# Substitutions in a helical minibinder against a Trm112 family protein

Target, a Trm112 family protein from a Planctomycetaceae bacterium: MQTFNYDAVKDLIRCPKTRAPLVYTGNALVCCDPEARLRYPIVDGFPILLVDEATALSREEWATIMSEGGHDPVTGEKSETPASKA

Starting binder, 64 residues: NKKKKKKKKKIKKRFEKVMIEIEDTMIEKIKQSKNSKEKKKIIKQFKKVASQLMKQMQIALQML

Predicted starting complex, target first:
Amino acid sequence: MQTFNYDAVKDLIRCPKTRAPLVYTGNALVCCDPEARLRYPIVDGFPILLVDEATALSREEWATIMSEGGHDPVTGEKSETPASKA
Amino acid sequence: NKKKKKKKKKIKKRFEKVMIEIEDTMIEKIKQSKNSKEKKKIIKQFKKVASQLMKQMQIALQML
């Protein structure tokens, strides 16, 4: 059985539908886009980044995951977003 | 054996998608880098992760 090494991939993977960052829950990757709210399964230590294999989360479940991952539970944004001056 | 062939295609599709996603991110990071040293570091990180993912794919295919 293969194990998932999130730390190795975390800086390189993004949501395939929205390109938003992904939050690791310990058994899945969750898109930080509040409209998509997609959860991608991890199978045998491998992340399945296919939209047709993802599940849509309720806003409540998604918000909980965002908060636990250090992301805003409404917007999905982290306080350290890439610099872009308004 | 058509079922096994379909499973192999599915595993390859899953791994190829991750490869595409990390490659797209690598390209974005290279565009933002300021010098050859930073670009080389980014490419090295990508190659390491890509190699690991390719190994995972081969193991998954062997287990069918």

The site on the target was a largely hydrophobic surface formed by V9, L12, I13, P16 and the loop from F46 to L50, bordered by charged residues including D11, R19, D52 and E53. The binder met it with two helices, the first presenting residues between K13 and K29 and the second presenting Q45, V49, L53, Q56 and I59.

All structures and effects on binding described here were predicted by computation, not measured in a laboratory. Each variant was built on, and compared with, the best design up to that point, called the template.

## I59Y

I59Y came out far behind in the prediction. Binder I59, in the second helix, had touched Q2 near the target's N-terminus. Tyrosine brought a bulkier, partly polar ring, but the variant could not be placed reliably on the target, so the cause remained unclear.

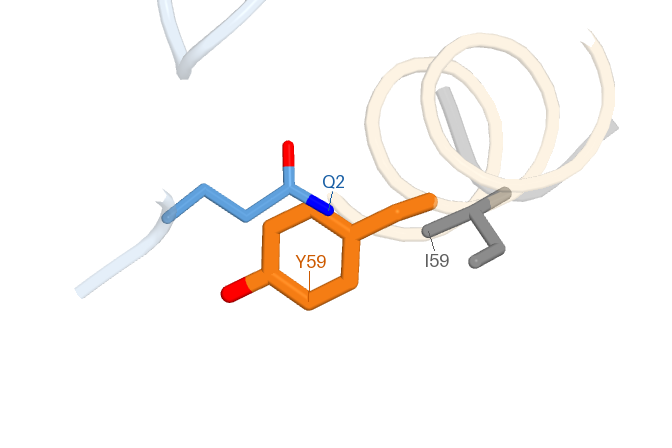
I59Y beside target Q2, with the old side chain gray, the new one orange and target residues blue. Here and below, any dashes link polar atoms that lie close in one sampled model; some don't hold up in repeat predictions, and the text doesn't count them.

## Q56N

Q56N underperformed heavily in silico, leaving the binding mode uncertain. Binder Q56 had contacted target Q2 and F46, hydrogen bonding to Q2 through its own backbone and also to the backbone of target G45. Asparagine kept the amide on a shorter side chain, a change this template did not appear to tolerate.

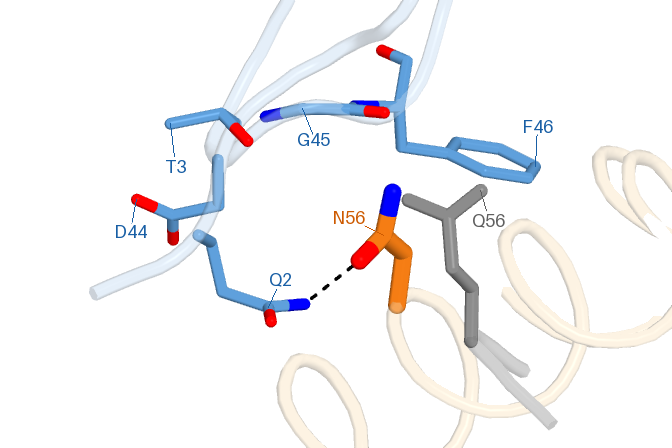
Q56N with target Q2, G45 and F46.

## F15Y

By the score, F15Y was greatly inferior. Binder F15, in the first helix, had rested against target F46. The added hydroxyl may have been unwelcome beside that nonpolar ring, although no dependable complex emerged to show this.

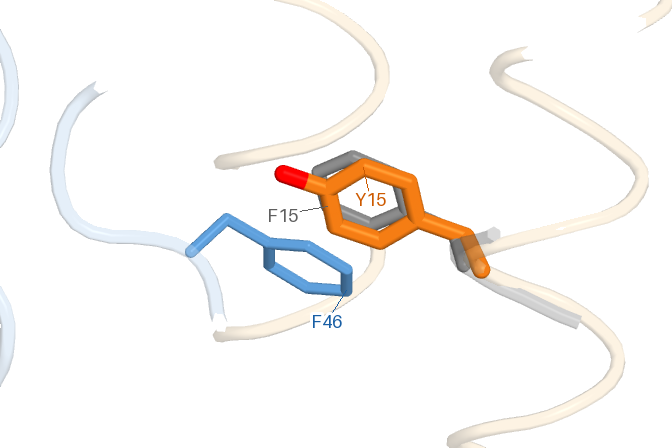
F15Y near target F46, overlaid on the template's pose.

## F15H and I22E

Together, F15H and I22E fell far behind in the prediction and gave no settled placement. Binder F15 and I22 had made hydrophobic contacts with target F46 and L12, respectively. Both replacements were more polar, and either could have been responsible.

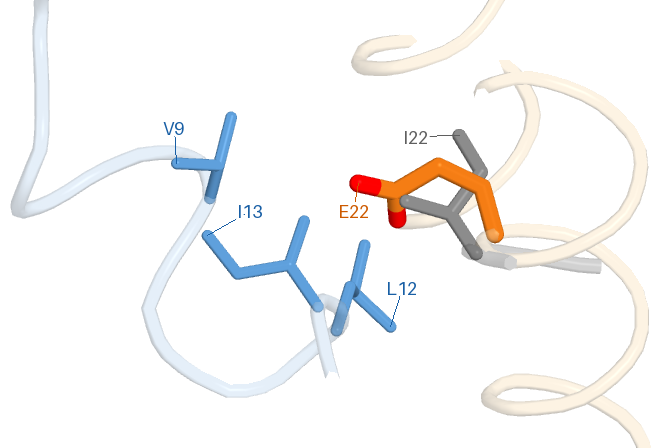
I22E near target V9, L12 and I13, overlaid on the template's pose.

## V18W and E21Q

The pairing of V18W with E21Q underperformed by a wide margin in silico. Binder V18 had sat against target F46 and L49, while binder E21 had touched target P16 and L49 and formed a salt bridge with R19. Tryptophan may have crowded the central contact, and glutamine removed the charge. With no reliable structure, their effects could not be separated.

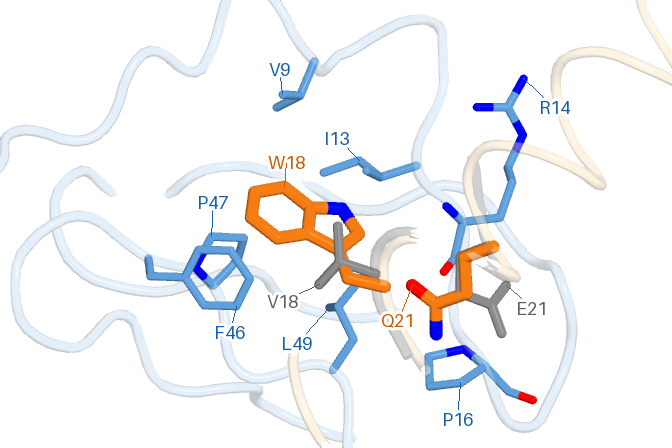
V18W and E21Q near target P16, F46 and L49, overlaid on the template's pose.

## Q56M

Q56M proved far inferior by the score, and its position on the target was unresolved. Methionine approximated glutamine's length but lacked its amide, so losing the hydrogen bond to the backbone of target G45 was one plausible cost. Asparagine had also fared badly, however, so an amide alone was not enough in this template.

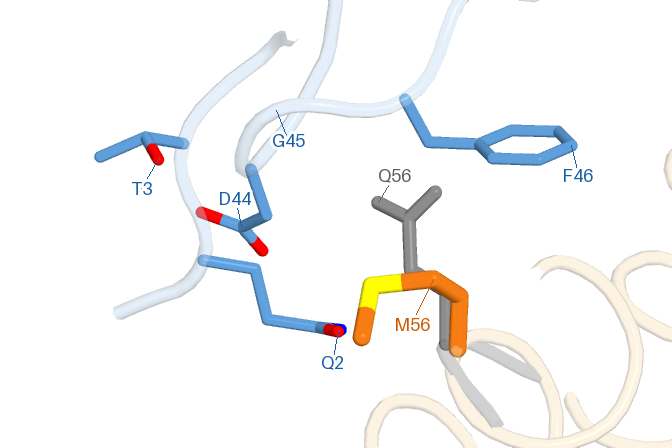
Q56M near target Q2, G45 and F46, overlaid on the template's pose.

## R14F

With R14F, the design came out far behind in the prediction. Binder R14, in the first helix, had lain along target I48 and L50 and formed a salt bridge with E53. Phenylalanine offered hydrophobic surface but no charge, and no trustworthy complex was obtained.

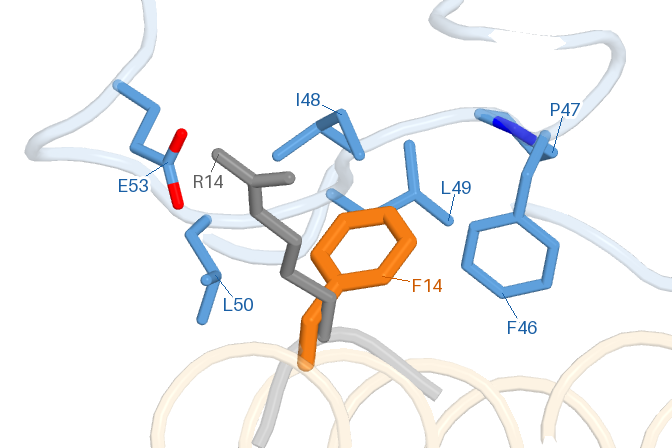
R14F near target I48, L50 and E53, overlaid on the template's pose.

## E21R

E21R underperformed severely in silico and lacked a well-defined binding mode. It reversed the charge of a binder residue that had paired with target R19. Repulsion between the arginines, or excess length beside target P16 and L49, could have accounted for the loss.

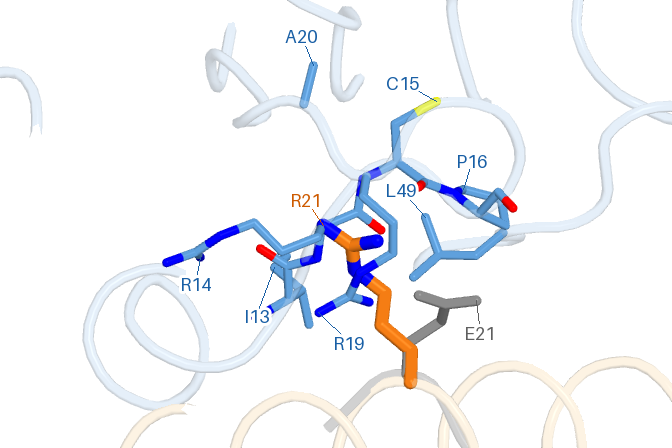
E21R near target P16, R19 and L49, overlaid on the template's pose.

## R14M

The R14M variant was much inferior by the score, with no credible placement. Methionine was long and flexible enough, in principle, to follow arginine's path along target I48 and L50, but it could not form the salt bridge with target E53.

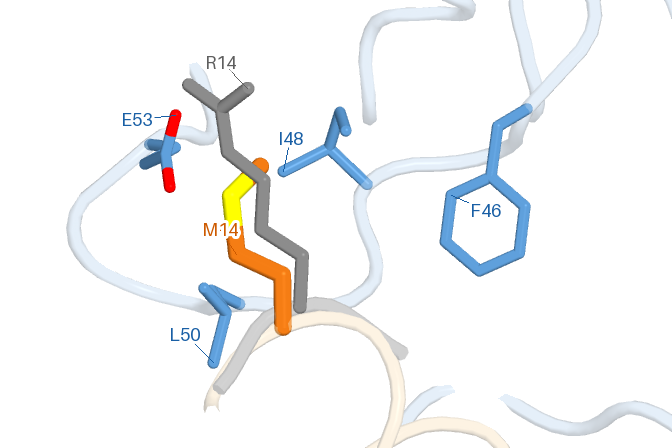
R14M near target I48, L50 and E53, overlaid on the template's pose.

## R14I

R14I came out a long way behind in the prediction, which did not settle on a complex. The short, branched isoleucine matched the nonpolar character of target I48 and L50 but gave up both arginine's reach and its charge.

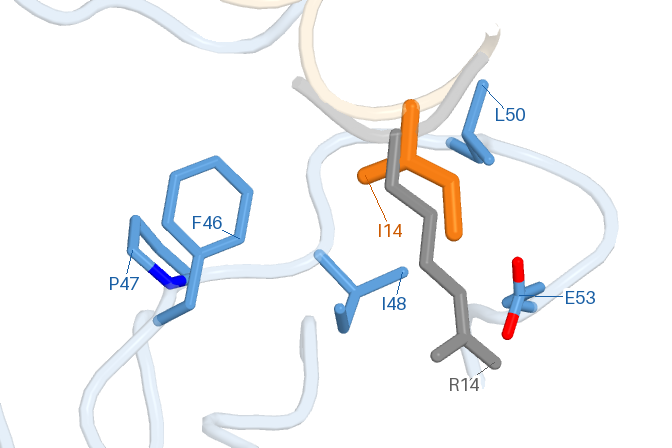
R14I near target I48, L50 and E53, overlaid on the template's pose.

## R14Y

In silico, R14Y underperformed sharply and could not be positioned with confidence. Its hydroxyl could in principle have donated a hydrogen bond to target E53. Since all four neutral replacements had fared poorly, binder position 14 probably depended on a positive charge at the end of a long side chain.

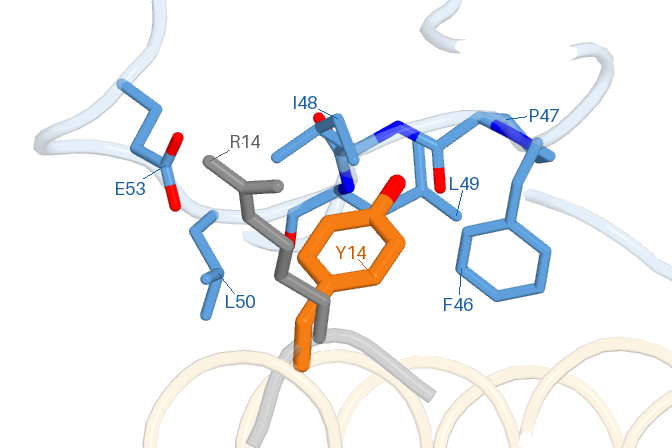
R14Y near target I48, L50 and E53, overlaid on the template's pose.

## E21R and I22E

Combining E21R with I22E gave a design that was far inferior by the score, with an undetermined binding mode. The binder now carried a positive charge near target R19 and an acid where isoleucine had touched target L12. E21R had already done badly alone, so little could be concluded about I22E.

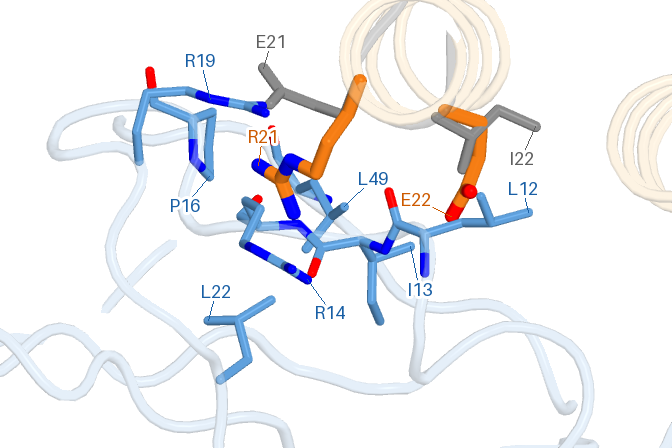
E21R and I22E near target L12, P16, R19 and L49, overlaid on the template's pose.

## V49I

V49I ended far behind in the prediction. Binder V49, in the second helix, had contacted target L12, and isoleucine added only one carbon. The space may have been tight, but no dependable structure was available to explain so large a loss.

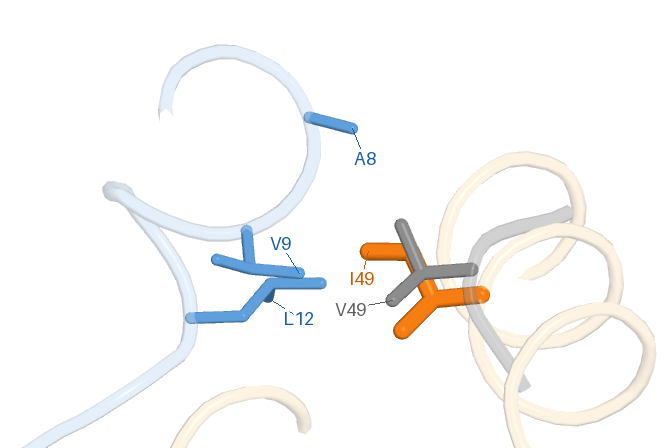
V49I near target A8, V9 and L12, overlaid on the template's pose.

## K13R

K13R outperformed the template in silico. Binder K13, in the first helix, had leaned on target L50. Arginine kept that contact and added a salt bridge with target D52, probably because its longer side chain and broad guanidinium group reached the carboxylate more readily. This variant became the template.

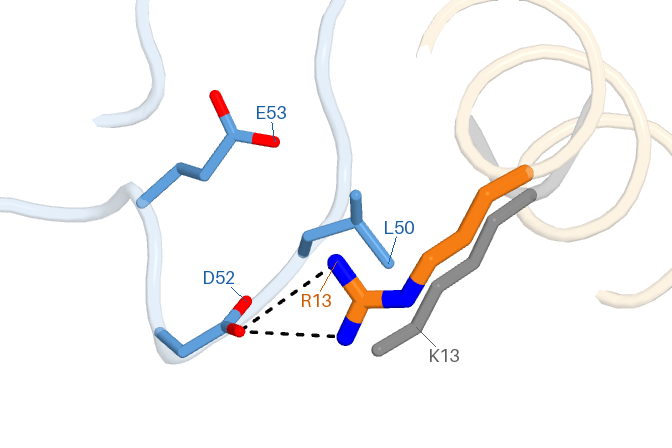
K13R with target L50, D52 and E53.

## T25W and Q45D

The T25W and Q45D pair was greatly inferior by the score. Binder T25 had touched target L12 and hydrogen bonded to its backbone and to target R19. Tryptophan contacted target L12, R14 and R19 but made neither hydrogen bond, while binder D45 touched L12 as glutamine had.

Elsewhere, binder V18 gained contacts with target I48 and L50, and binder V49 with target V9. Binder R13, however, lost target L50 and D52, and binder K17 lost P16. The binder had apparently shifted, trading polar interactions for packing, though neither substitution was tested alone.

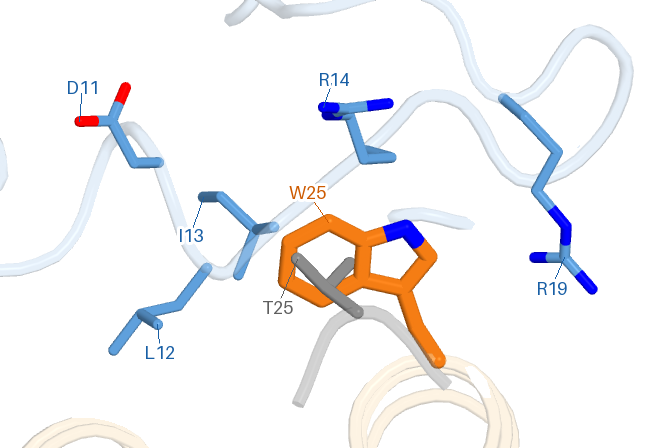
T25W with target L12, R14 and R19.

## R13K and I59L

R13K with I59L came out far behind in the prediction and yielded no reliable complex. The first substitution restored the lysine that had not bridged to target D52, and the second altered the branching of the side chain beside target Q2. The reversion probably contributed, but the share due to I59L was unknown.

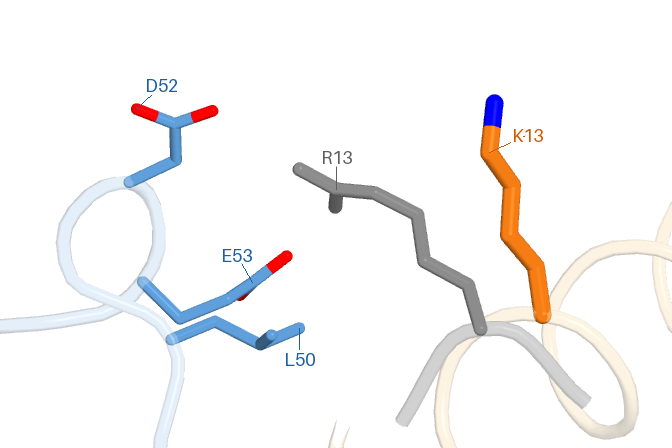
R13K with target L50, D52 and E53.

## L53F and Q56N

L53F with Q56N was superior by the score. Binder L53, in the second helix, had touched only target F46, whereas phenylalanine also reached target F4, V9 and P47. Binder N56 kept glutamine's hydrogen bonds to target Q2 and G45, and lay against G45 in place of F46. Binder V49 gained contacts with target A8 and V9, and binder Q45 a hydrogen bond to the A8 backbone, while binder K17 lost target P16.

Q56N alone had fared badly in an earlier template, suggesting that its effect depended on context. The aromatic ring plausibly filled the hydrophobic patch better, but L53F was never tested separately. Both substitutions entered the template.

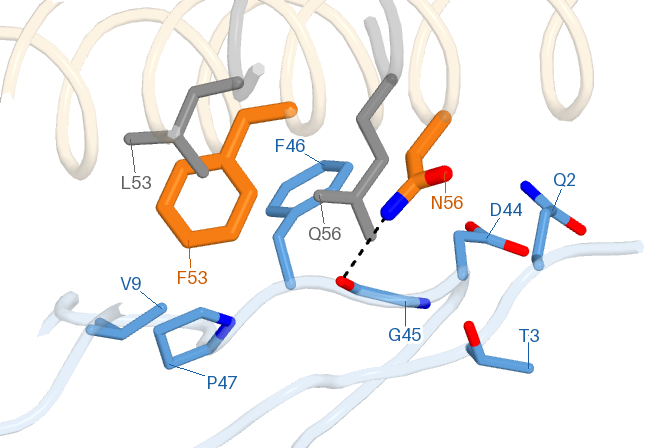
L53F and Q56N with target Q2, V9, G45, F46 and P47.

## E21I

E21I came out ahead in the prediction. Isoleucine gave up the salt bridge with target R19, kept the contacts with target P16 and L49, and added contacts with target I13 and R14. Nearby, binder I22 reached target I13, while binder R14, K17 and V18 shed contacts with target F46, L49 and P47, respectively. Binder R14 also gained target L50, and binder N56 gained F46.

The surroundings of position 21 were largely nonpolar, so a compact hydrophobic side chain apparently suited them better than either glutamate or arginine. The substitution was retained.

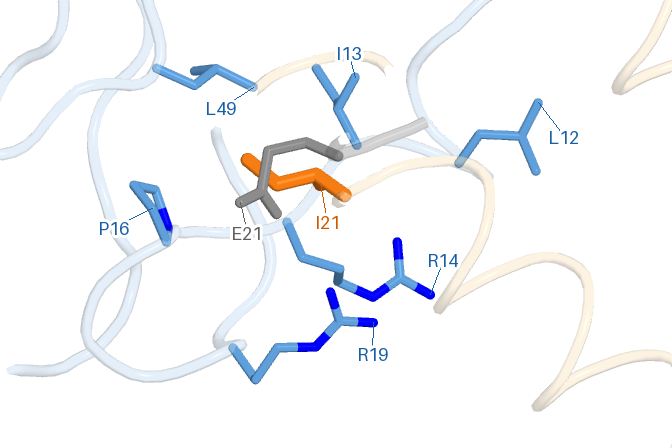
E21I with target I13, R14, P16, R19 and L49.

## Final design

The best design carried K13R, E21I, L53F and Q56N. It far outperformed the starting binder in silico, and its interface was predicted with confidence.

Final sequence: NKKKKKKKKKIKRRFEKVMIIIEDTMIEKIKQSKNSKEKKKIIKQFKKVASQFMKNMQIALQML

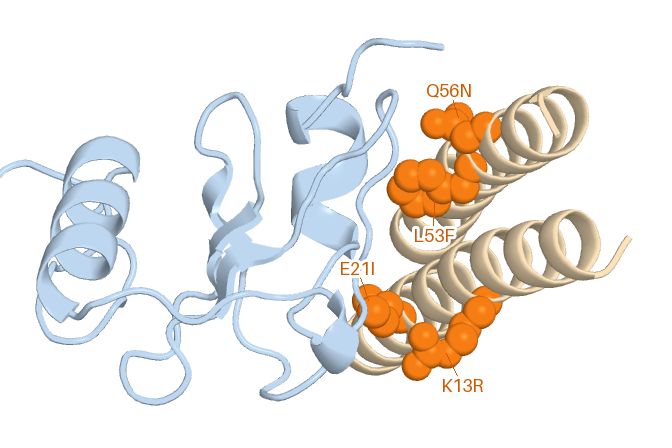
The final complex, with the target pale blue, the binder pale orange and the side chains that differ from the start as orange spheres.

## What the predictions favored

The predictions favored a hydrophobic center with complementary charges at its edges. In the center, binder V18, I21 and I22 covered target L12, I13, P16, F46 and L49, while binder V49 met target V9 and L12. An aromatic side chain at binder position 53, introduced alongside N56, spanned target V9, F46 and P47.

At the acidic edge, arginines at binder positions 13 and 14 lay along target L50 and paired with D52 and E53. At the other edge, the small, polar binder T25 hydrogen bonded to the target's L12 backbone and to R19, which also formed a salt bridge with binder E28 in the final model.

The changes to avoid, as computed, were neutral residues at binder position 14, arginine at 21, methionine at 56, and enlargement of F15, V49 or I59. Tryptophan at 18 or 25 and acids at 22 or 45 were also disfavored, though only in combination with other substitutions. Most of these losses arose in the starting template and lacked a reliable structure, so they may not hold in other contexts.